The target was arsenate reductase from the Chryseobacterium group, an enzyme that converts arsenate to arsenite. The sequence used may be just one domain of it.

Target sequence: MLEVIYNSNCPKSRAILEYLDEHNIKFQLIDLKTHQLSVLELKNLVKKLNIKPQYFLDRINKWKEKIGAKIEALTDDNIYEILHTTPDLIESPILIKGQVAMLGTPIDNIKFFVENT

The site was a mostly helical surface with mixed charged and nonpolar side chains, and the binder was an antibody Fv, numbered here sequentially along each chain. All structures and outcomes below are predictions, with no binding measurements behind them.

Starting design: VH: QVQLLESGGKLVKPGGSLRLSCAASGFSVGDYLMIWIRQAPGKGLEWISYIAAGTGRTIYADSLMGRFTISRDNAKNSLYLQMNSLRTEDTAVYYCARVEVTVRGGNVLGILIQHWGQGTLVTVSS VL: DIVMTQSPLSLPVTPGEPASISCRSSQSLLDSDGYNYLEWYLQKPGQSPQLLIYLASKRLSGVPDRFSGSGSGTDFTLKISRVEAEDAGVYYCMQTLKTPYTFGGGTKVEIK

At the start, heavy-chain Tyr50, Ala53 and Arg57 made polar contacts with target Glu72, while the heavy-chain CDR3 loop lay along target residues from Ile67 to Thr85. The light chain met target Lys70.

The first mutant changed heavy-chain Gly54 to Tyr, heavy-chain Asn107 to Leu and light-chain Asp33 to Asn. Gly54 had no steady contact, Asn107 grazed target Lys66, and Asp33 formed a salt bridge with target Lys70. The mutant scored below the start, and the model could not place it reliably. Losing the salt bridge may have mattered, but the mutations could not be judged separately.

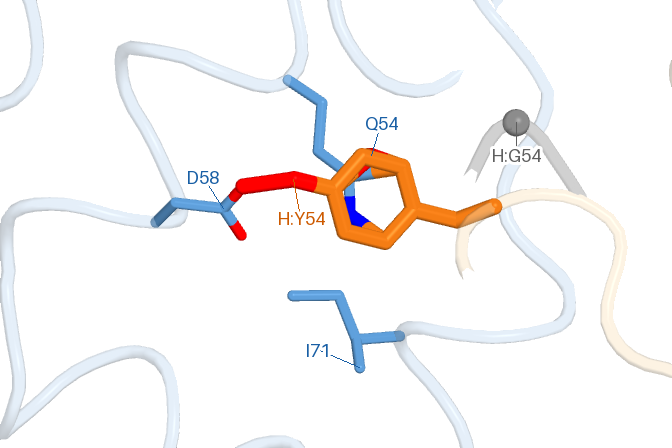
Heavy-chain Gly54 to Tyr near target Gln54, Asp58 and Ile71, with the old residue gray, the new one orange and target residues blue. In every panel, a dashed line is a polar contact in that particular model; only those that persist from model to model count as bonds in the text.

Again from the start, the next mutant combined heavy-chain Tyr32 to Phe, heavy-chain Gly54 to Tyr and light-chain Tyr37 to Asp. Tyr32 had rested on target Thr75, and Tyr37 had packed against and hydrogen-bonded to target Lys70. This one ranked better and became the running best. Phe32 kept the Thr75 contact, and Tyr54 reached target Gln54 and Leu57. Lys70 now formed salt bridges with light-chain Asp37 and Asp31 instead of Asp33, and its hydrogen bond to the heavy-chain backbone moved from Val108 to Leu109. Added packing and better charge pairing could both have contributed.

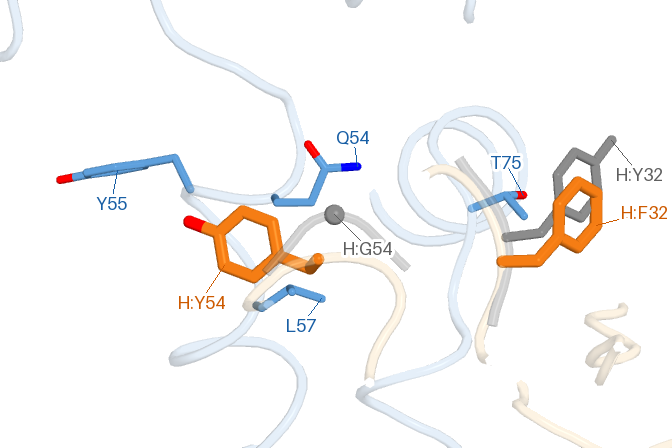
Heavy-chain Gly54 to Tyr and Tyr32 to Phe, with target Gln54, Tyr55, Leu57 and Thr75.

Heavy-chain Ala52, which lay against target Glu72, was then changed to Ser. The mutant was more likely to bind, by the model, and was carried forward. Ser52 kept the packing and hydrogen-bonded to both the side chain and backbone of Glu72. Nearby, heavy-chain Tyr54 gained contact with target Ile71 and a hydrogen bond to target Asp58. A small hydroxyl group probably suited the glutamate without crowding it, and may have helped seat the loop.

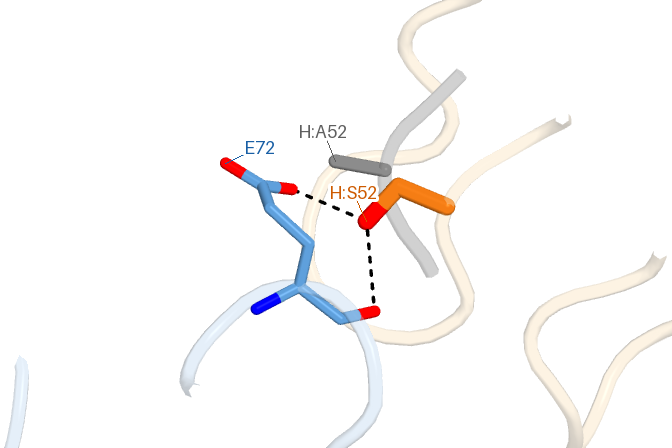
Heavy-chain Ala52 to Ser beside target Glu72.

Heavy-chain Leu33 to Asp, Thr55 to Ser and Val103 to Leu came next. Leu33 had packed against target Glu72 and Ala73, Thr55 had hydrogen-bonded to Glu72, and Val103 had touched target Asn78 and Ile82. The mutant ranked far worse than the running best, with no dependable binding pose. Placing an aspartate beside Glu72 could have caused charge repulsion, though the other mutations may share the blame.

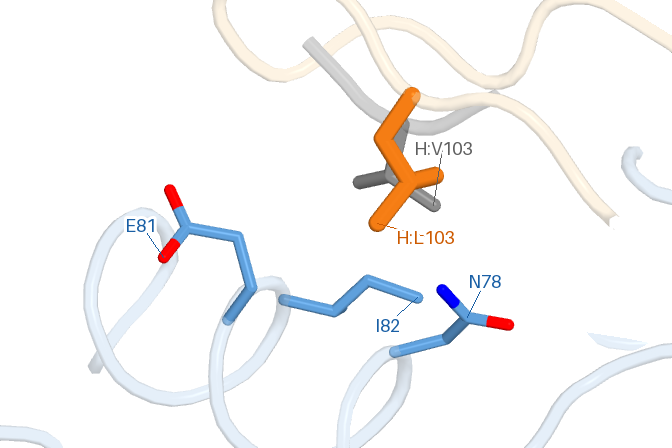
Heavy-chain Val103 to Leu, overlaid on the earlier design's pose, with target Asn78, Glu81 and Ile82.

Another mutant changed heavy-chain Ala53 to Leu, Tyr54 to Met and Gly106 to Thr. The backbones of Ala53 and Gly106 had hydrogen-bonded to target Glu72 and Thr85, respectively. Tyr54 had bonded to target Asp58 and the Glu72 backbone while lying among target Gln54, Ile71, Leu74 and Ile79. The score fell far below the running best, and no convincing complex emerged. Where backbone approaches the target this closely, larger side chains may not fit, and the loss of the ring was another possible cause.

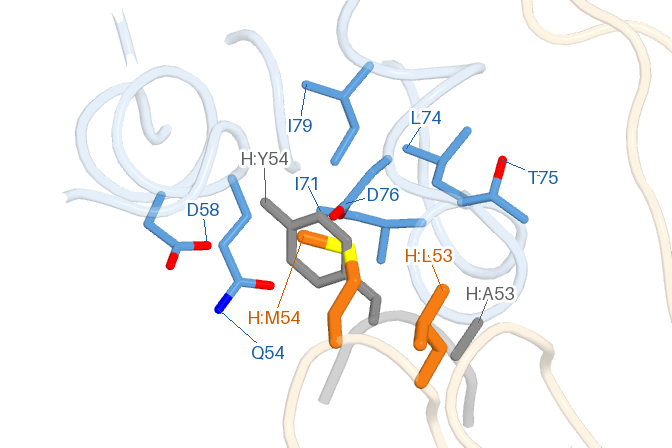
Heavy-chain Tyr54 to Met and Ala53 to Leu, with target residues including Asp58, Ile71, Leu74 and Ile79.

Heavy-chain Val108 to Thr was tried with light-chain Asp37 to Gly and Leu97 to Phe. Val108 had packed against target Ile67 and Lys70, Asp37 had paired with Lys70, and Leu97 had brushed target Ala69. The result ranked far worse. None of the new residues held a steady contact, and backbone hydrogen bonds from heavy-chain Tyr54 and Gly106 disappeared. Giving up both nonpolar packing and a countercharge around Lys70 probably outweighed the new contacts made by heavy-chain Val101 and Leu109.

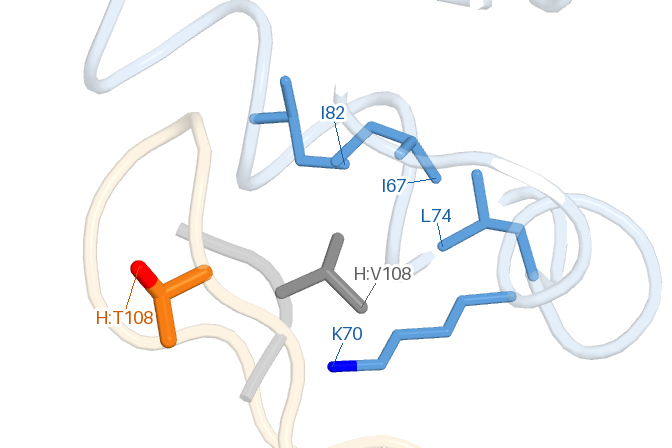
Heavy-chain Val108 to Thr, with target Ile67, Lys70, Leu74 and Ile82.

A single mutation then took heavy-chain Tyr54 to Asn, removing the ring that spanned target Asp58, Ile71 and Ile79. It scored below the running best. Asn54 made only glancing contact with target Lys52, Gln54, Leu74 and Asp76. The short, polar amide apparently could neither cover the nonpolar patch nor reach Asp58.

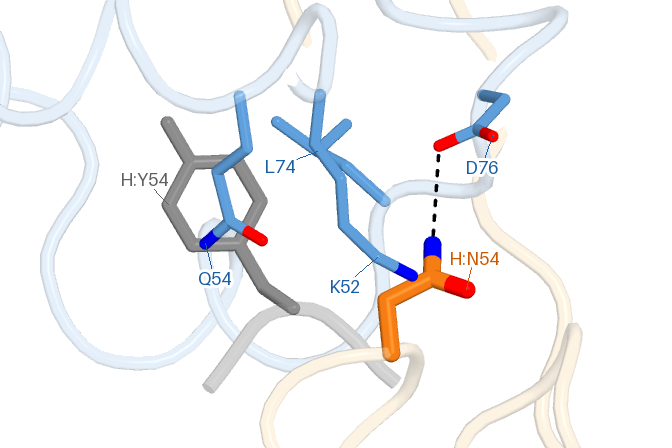
Heavy-chain Tyr54 to Asn, with the old binder overlaid on the new pose, near target Lys52, Gln54, Leu74 and Asp76.

Heavy-chain Tyr54 to Ser kept a hydroxyl, the group suited to bonding with target Asp58, on a much shorter side chain. The model judged this mutant less likely to bind than the running best. Ser54 touched and hydrogen-bonded to target Gln54 only, and heavy-chain Thr55 lost its bond to target Glu72. A hydroxyl seemed insufficient without the ring's reach and surface.

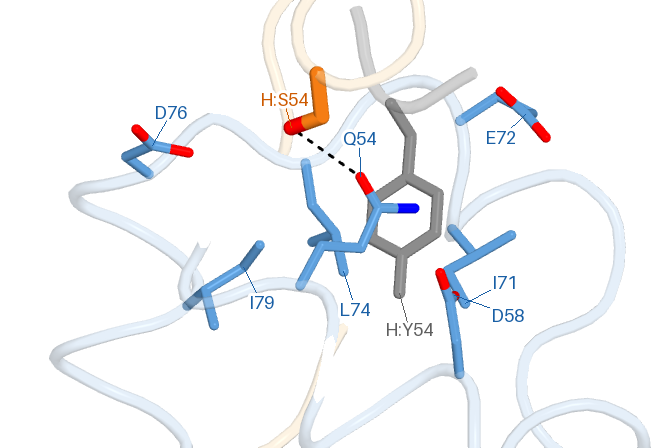
Heavy-chain Tyr54 to Ser, with target residues including Gln54, Asp58, Ile71 and Glu72.

Heavy-chain Tyr54 to Met, now on its own, put a flexible nonpolar chain where the ring had met target Ile71, Leu74 and Ile79. It ranked far worse. Met54 still packed against target Gln54, Ile71 and Ile79, and its backbone bonded to Gln54, but the Asp58 bond was gone, as were the backbone bonds from heavy-chain positions 53 and 54 to target Glu72. This suggested that nonpolar bulk alone could not replace tyrosine. The contacts did not clearly explain why Met fared worse than Asn or Ser.

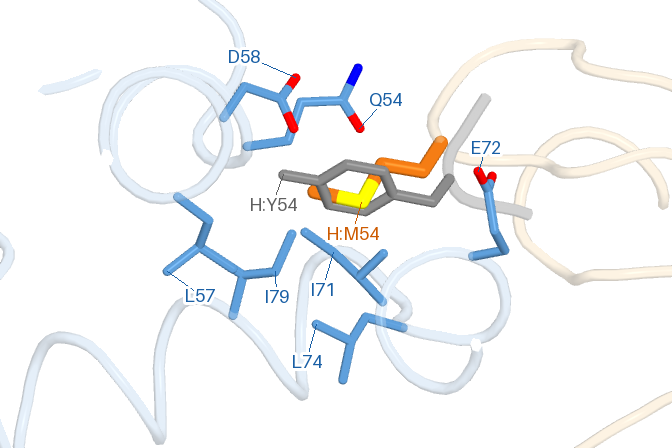
Heavy-chain Tyr54 to Met, with target residues including Gln54, Asp58, Ile71 and Ile79.

Heavy-chain Tyr54 to Asn returned alongside heavy-chain Thr55 to Ser and Leu109 to Phe. Tyr54 and Thr55 had both bonded to target Glu72, and the Leu109 backbone to target Lys70. This combination scored far below the running best. Asn54 bonded to target Gln54 and the Ile71 backbone, Ser55 merely skimmed Gln54, and Phe109 kept the backbone bond. Losing Thr55's hold on Glu72 may have compounded the loss of the ring.

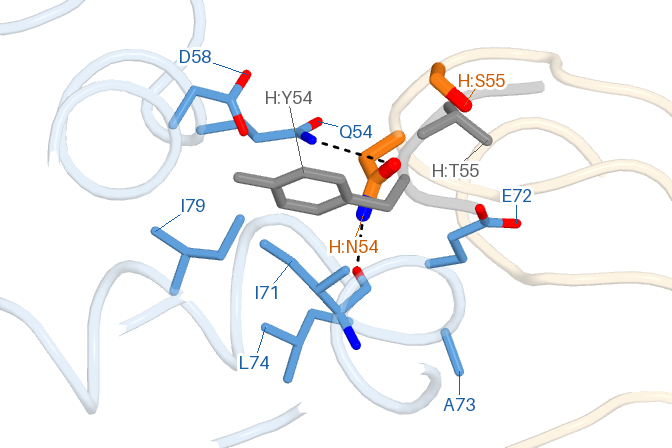
Heavy-chain Tyr54 to Asn and Thr55 to Ser, with target residues including Gln54, Ile71 and Glu72.

Heavy-chain Leu33, resting on target Glu72 and Ala73, was next changed to Asn alone. The mutant was far less likely to bind, by the model, which found no trustworthy pose. Asparagine is uncharged and close to leucine in shape, so polarity itself was probably the problem, and charge repulsion was not needed to explain the earlier aspartate mutant.

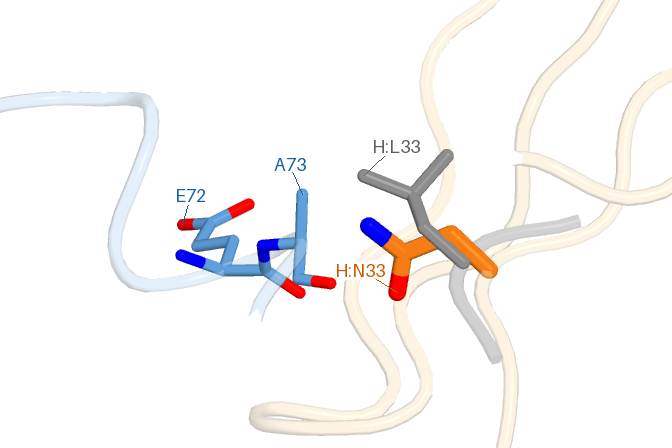
Heavy-chain Leu33 to Asn beside target Glu72 and Ala73.

The following mutant joined heavy-chain Leu109 to Tyr with light-chain Asp31 to Thr and Ser32 to Arg. The Leu109 backbone and Asp31 had both held target Lys70, and Ser32 had bonded to the backbone of target Lys66. It ranked about level with the running best and was not kept. Tyr109 preserved the backbone bond, while Thr31 and Arg32 only grazed target Lys70 and Glu65, respectively. Light-chain Asp33 lost a salt bridge it had been making with Lys66, and heavy-chain Val103 gained contact with target Glu81. These light-chain contacts may have been dispensable, or their loss was offset.

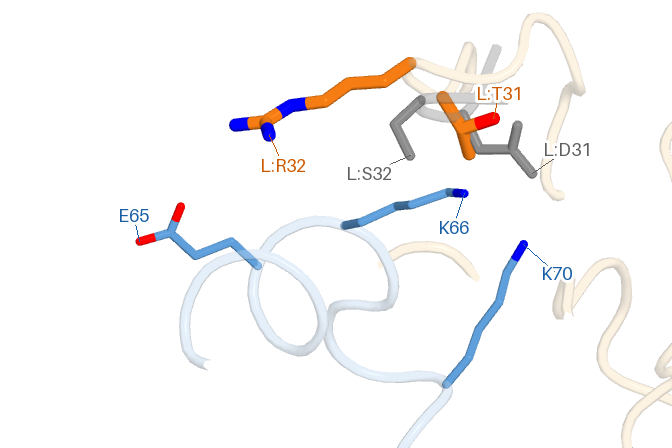
Light-chain Ser32 to Arg and Asp31 to Thr, with target Glu65, Lys66 and Lys70.

Heavy-chain Leu33 to Ile, Gly106 to Ala and Ile111 to Thr were then made together. The old residues had met target Glu72 and Ala73, Thr85, and Lys70, in that order. The mutant ranked far worse and could not be positioned with confidence. Isoleucine branches nearer the backbone than leucine, alanine may crowd a glycine site, and threonine offers less nonpolar surface, so any of them could have been responsible.

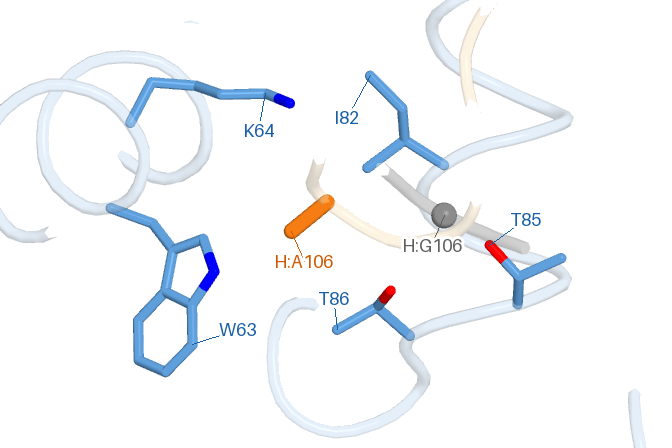
Heavy-chain Gly106 to Ala, with target Trp63, Lys64, Ile82, Thr85 and Thr86.

Next came heavy-chain Phe32 to Leu, heavy-chain Tyr54 to Lys and light-chain Asp33 to Trp. Phe32 had covered target Thr75, Tyr54 the patch around target Ile71, and Asp33 had paired with target Lys66. The mutant scored far below the running best. Lys54 turned to target Thr75 and formed a salt bridge with target Asp76, while Trp33 packed against target Trp63, Lys66 and Ile67. However, Leu32 scarcely reached Thr75, and heavy-chain Leu33 and Ser52 lost packing on target Glu72. The new contacts apparently could not make up for a weakened center.

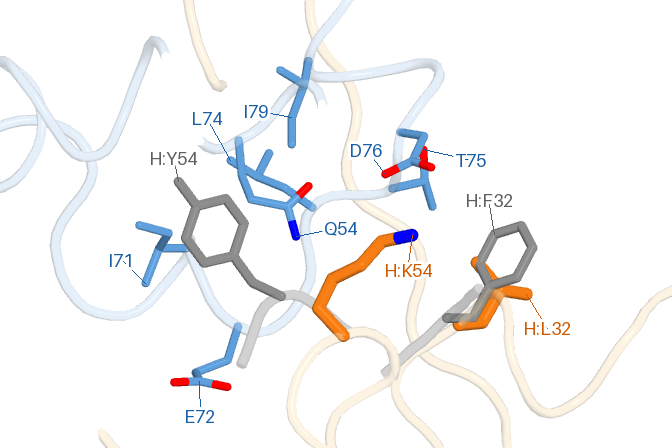
Heavy-chain Tyr54 to Lys and Phe32 to Leu, with target residues including Ile71, Glu72, Thr75 and Asp76.

Heavy-chain Leu33 to Met was combined with light-chain Asp33 to Asn and Thr96 to Ser. Leu33 had packed against target Glu72 and Ala73, Asp33 had paired with target Lys66, and Thr96 had no steady contact. This mutant ranked better and became the running best. Met33 kept leucine's partners, and heavy-chain Ala53 gained contact with Ala73. Asn33 only brushed Lys66, Ser96 stayed clear of the target, and heavy-chain Thr55 lost its Glu72 bond. Flexible, nonpolar methionine may have fitted more snugly, but no mutant isolated it, and the contacts did not fully explain the gain.

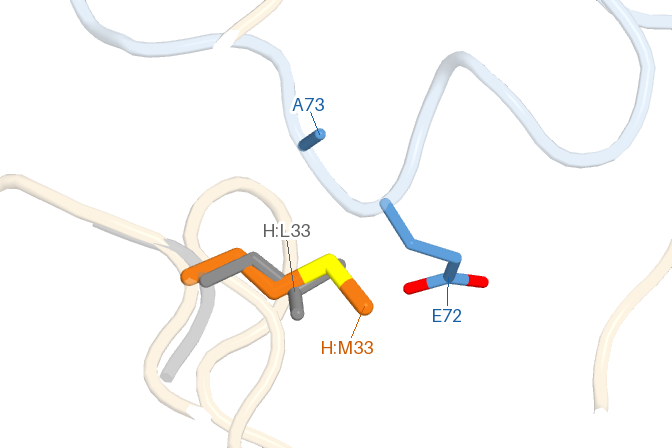
Heavy-chain Leu33 to Met beside target Glu72 and Ala73.

On that background, heavy-chain Glu100 to Asp and Asn107 to Leu were tried with light-chain Tyr35 to Lys. Only Asn107 had touched the target, lightly, at Lys66. The score was about unchanged, and the running best stood. Leu107 grazed Lys66 as before, and the others still made no steady contact, which probably explained the small effect.

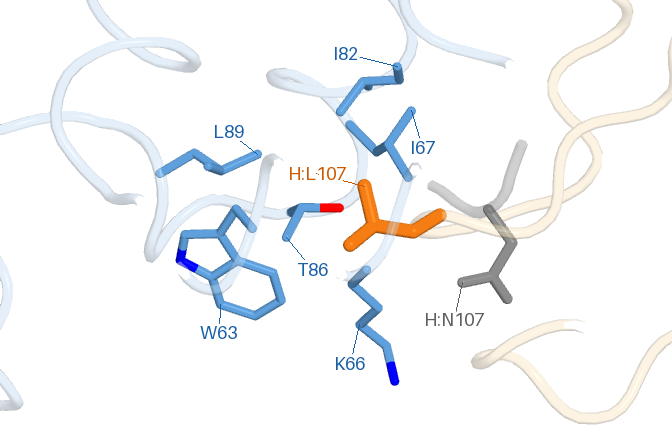
Heavy-chain Asn107 to Leu, with target residues including Trp63, Lys66 and Ile67.

The best design overall thus carried heavy-chain Tyr32 to Phe, Leu33 to Met, Ala52 to Ser and Gly54 to Tyr, plus light-chain Asp33 to Asn, Tyr37 to Asp and Thr96 to Ser. It ranked far better than the start, with a moderately confident predicted interface.

Final design: VH: QVQLLESGGKLVKPGGSLRLSCAASGFSVGDFMMIWIRQAPGKGLEWISYISAYTGRTIYADSLMGRFTISRDNAKNSLYLQMNSLRTEDTAVYYCARVEVTVRGGNVLGILIQHWGQGTLVTVSS VL: DIVMTQSPLSLPVTPGEPASISCRSSQSLLDSNGYNDLEWYLQKPGQSPQLLIYLASKRLSGVPDRFSGSGSGTDFTLKISRVEAEDAGVYYCMQSLKTPYTFGGGTKVEIK

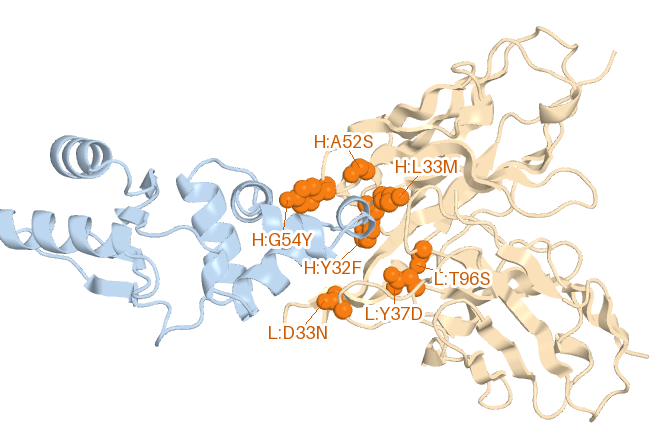
The final complex, with the target pale blue, the binder pale orange and side chains that differ from the start as orange spheres.

The predictions favored a binder built around target Glu72, with Ser at heavy-chain 52 for hydrogen bonds, Arg at 57 for a salt bridge, and backbone bonds from 53 and 54. Heavy-chain 54 did best as Tyr, covering target Ile71, Leu74 and Ile79 while reaching Asp58. Heavy-chain 33 favored nonpolar Leu or Met against target Glu72 and Ala73, with an aromatic ring retained at 32 over Thr75. Around target Lys70, the best design offered Asp at light-chain 37 and nonpolar heavy-chain Val108 and Ile111, while heavy-chain Val101 and Val103 packed around target Asn78.

The clearest things to avoid were a polar residue at heavy-chain 33 and any of the tested replacements for Tyr54. Enlarging heavy-chain Ala53 or Gly106 and stripping the contacts around target Lys70 also looked unfavorable, though these were tested only in combinations. The light-chain salt bridge to target Lys66 appeared expendable.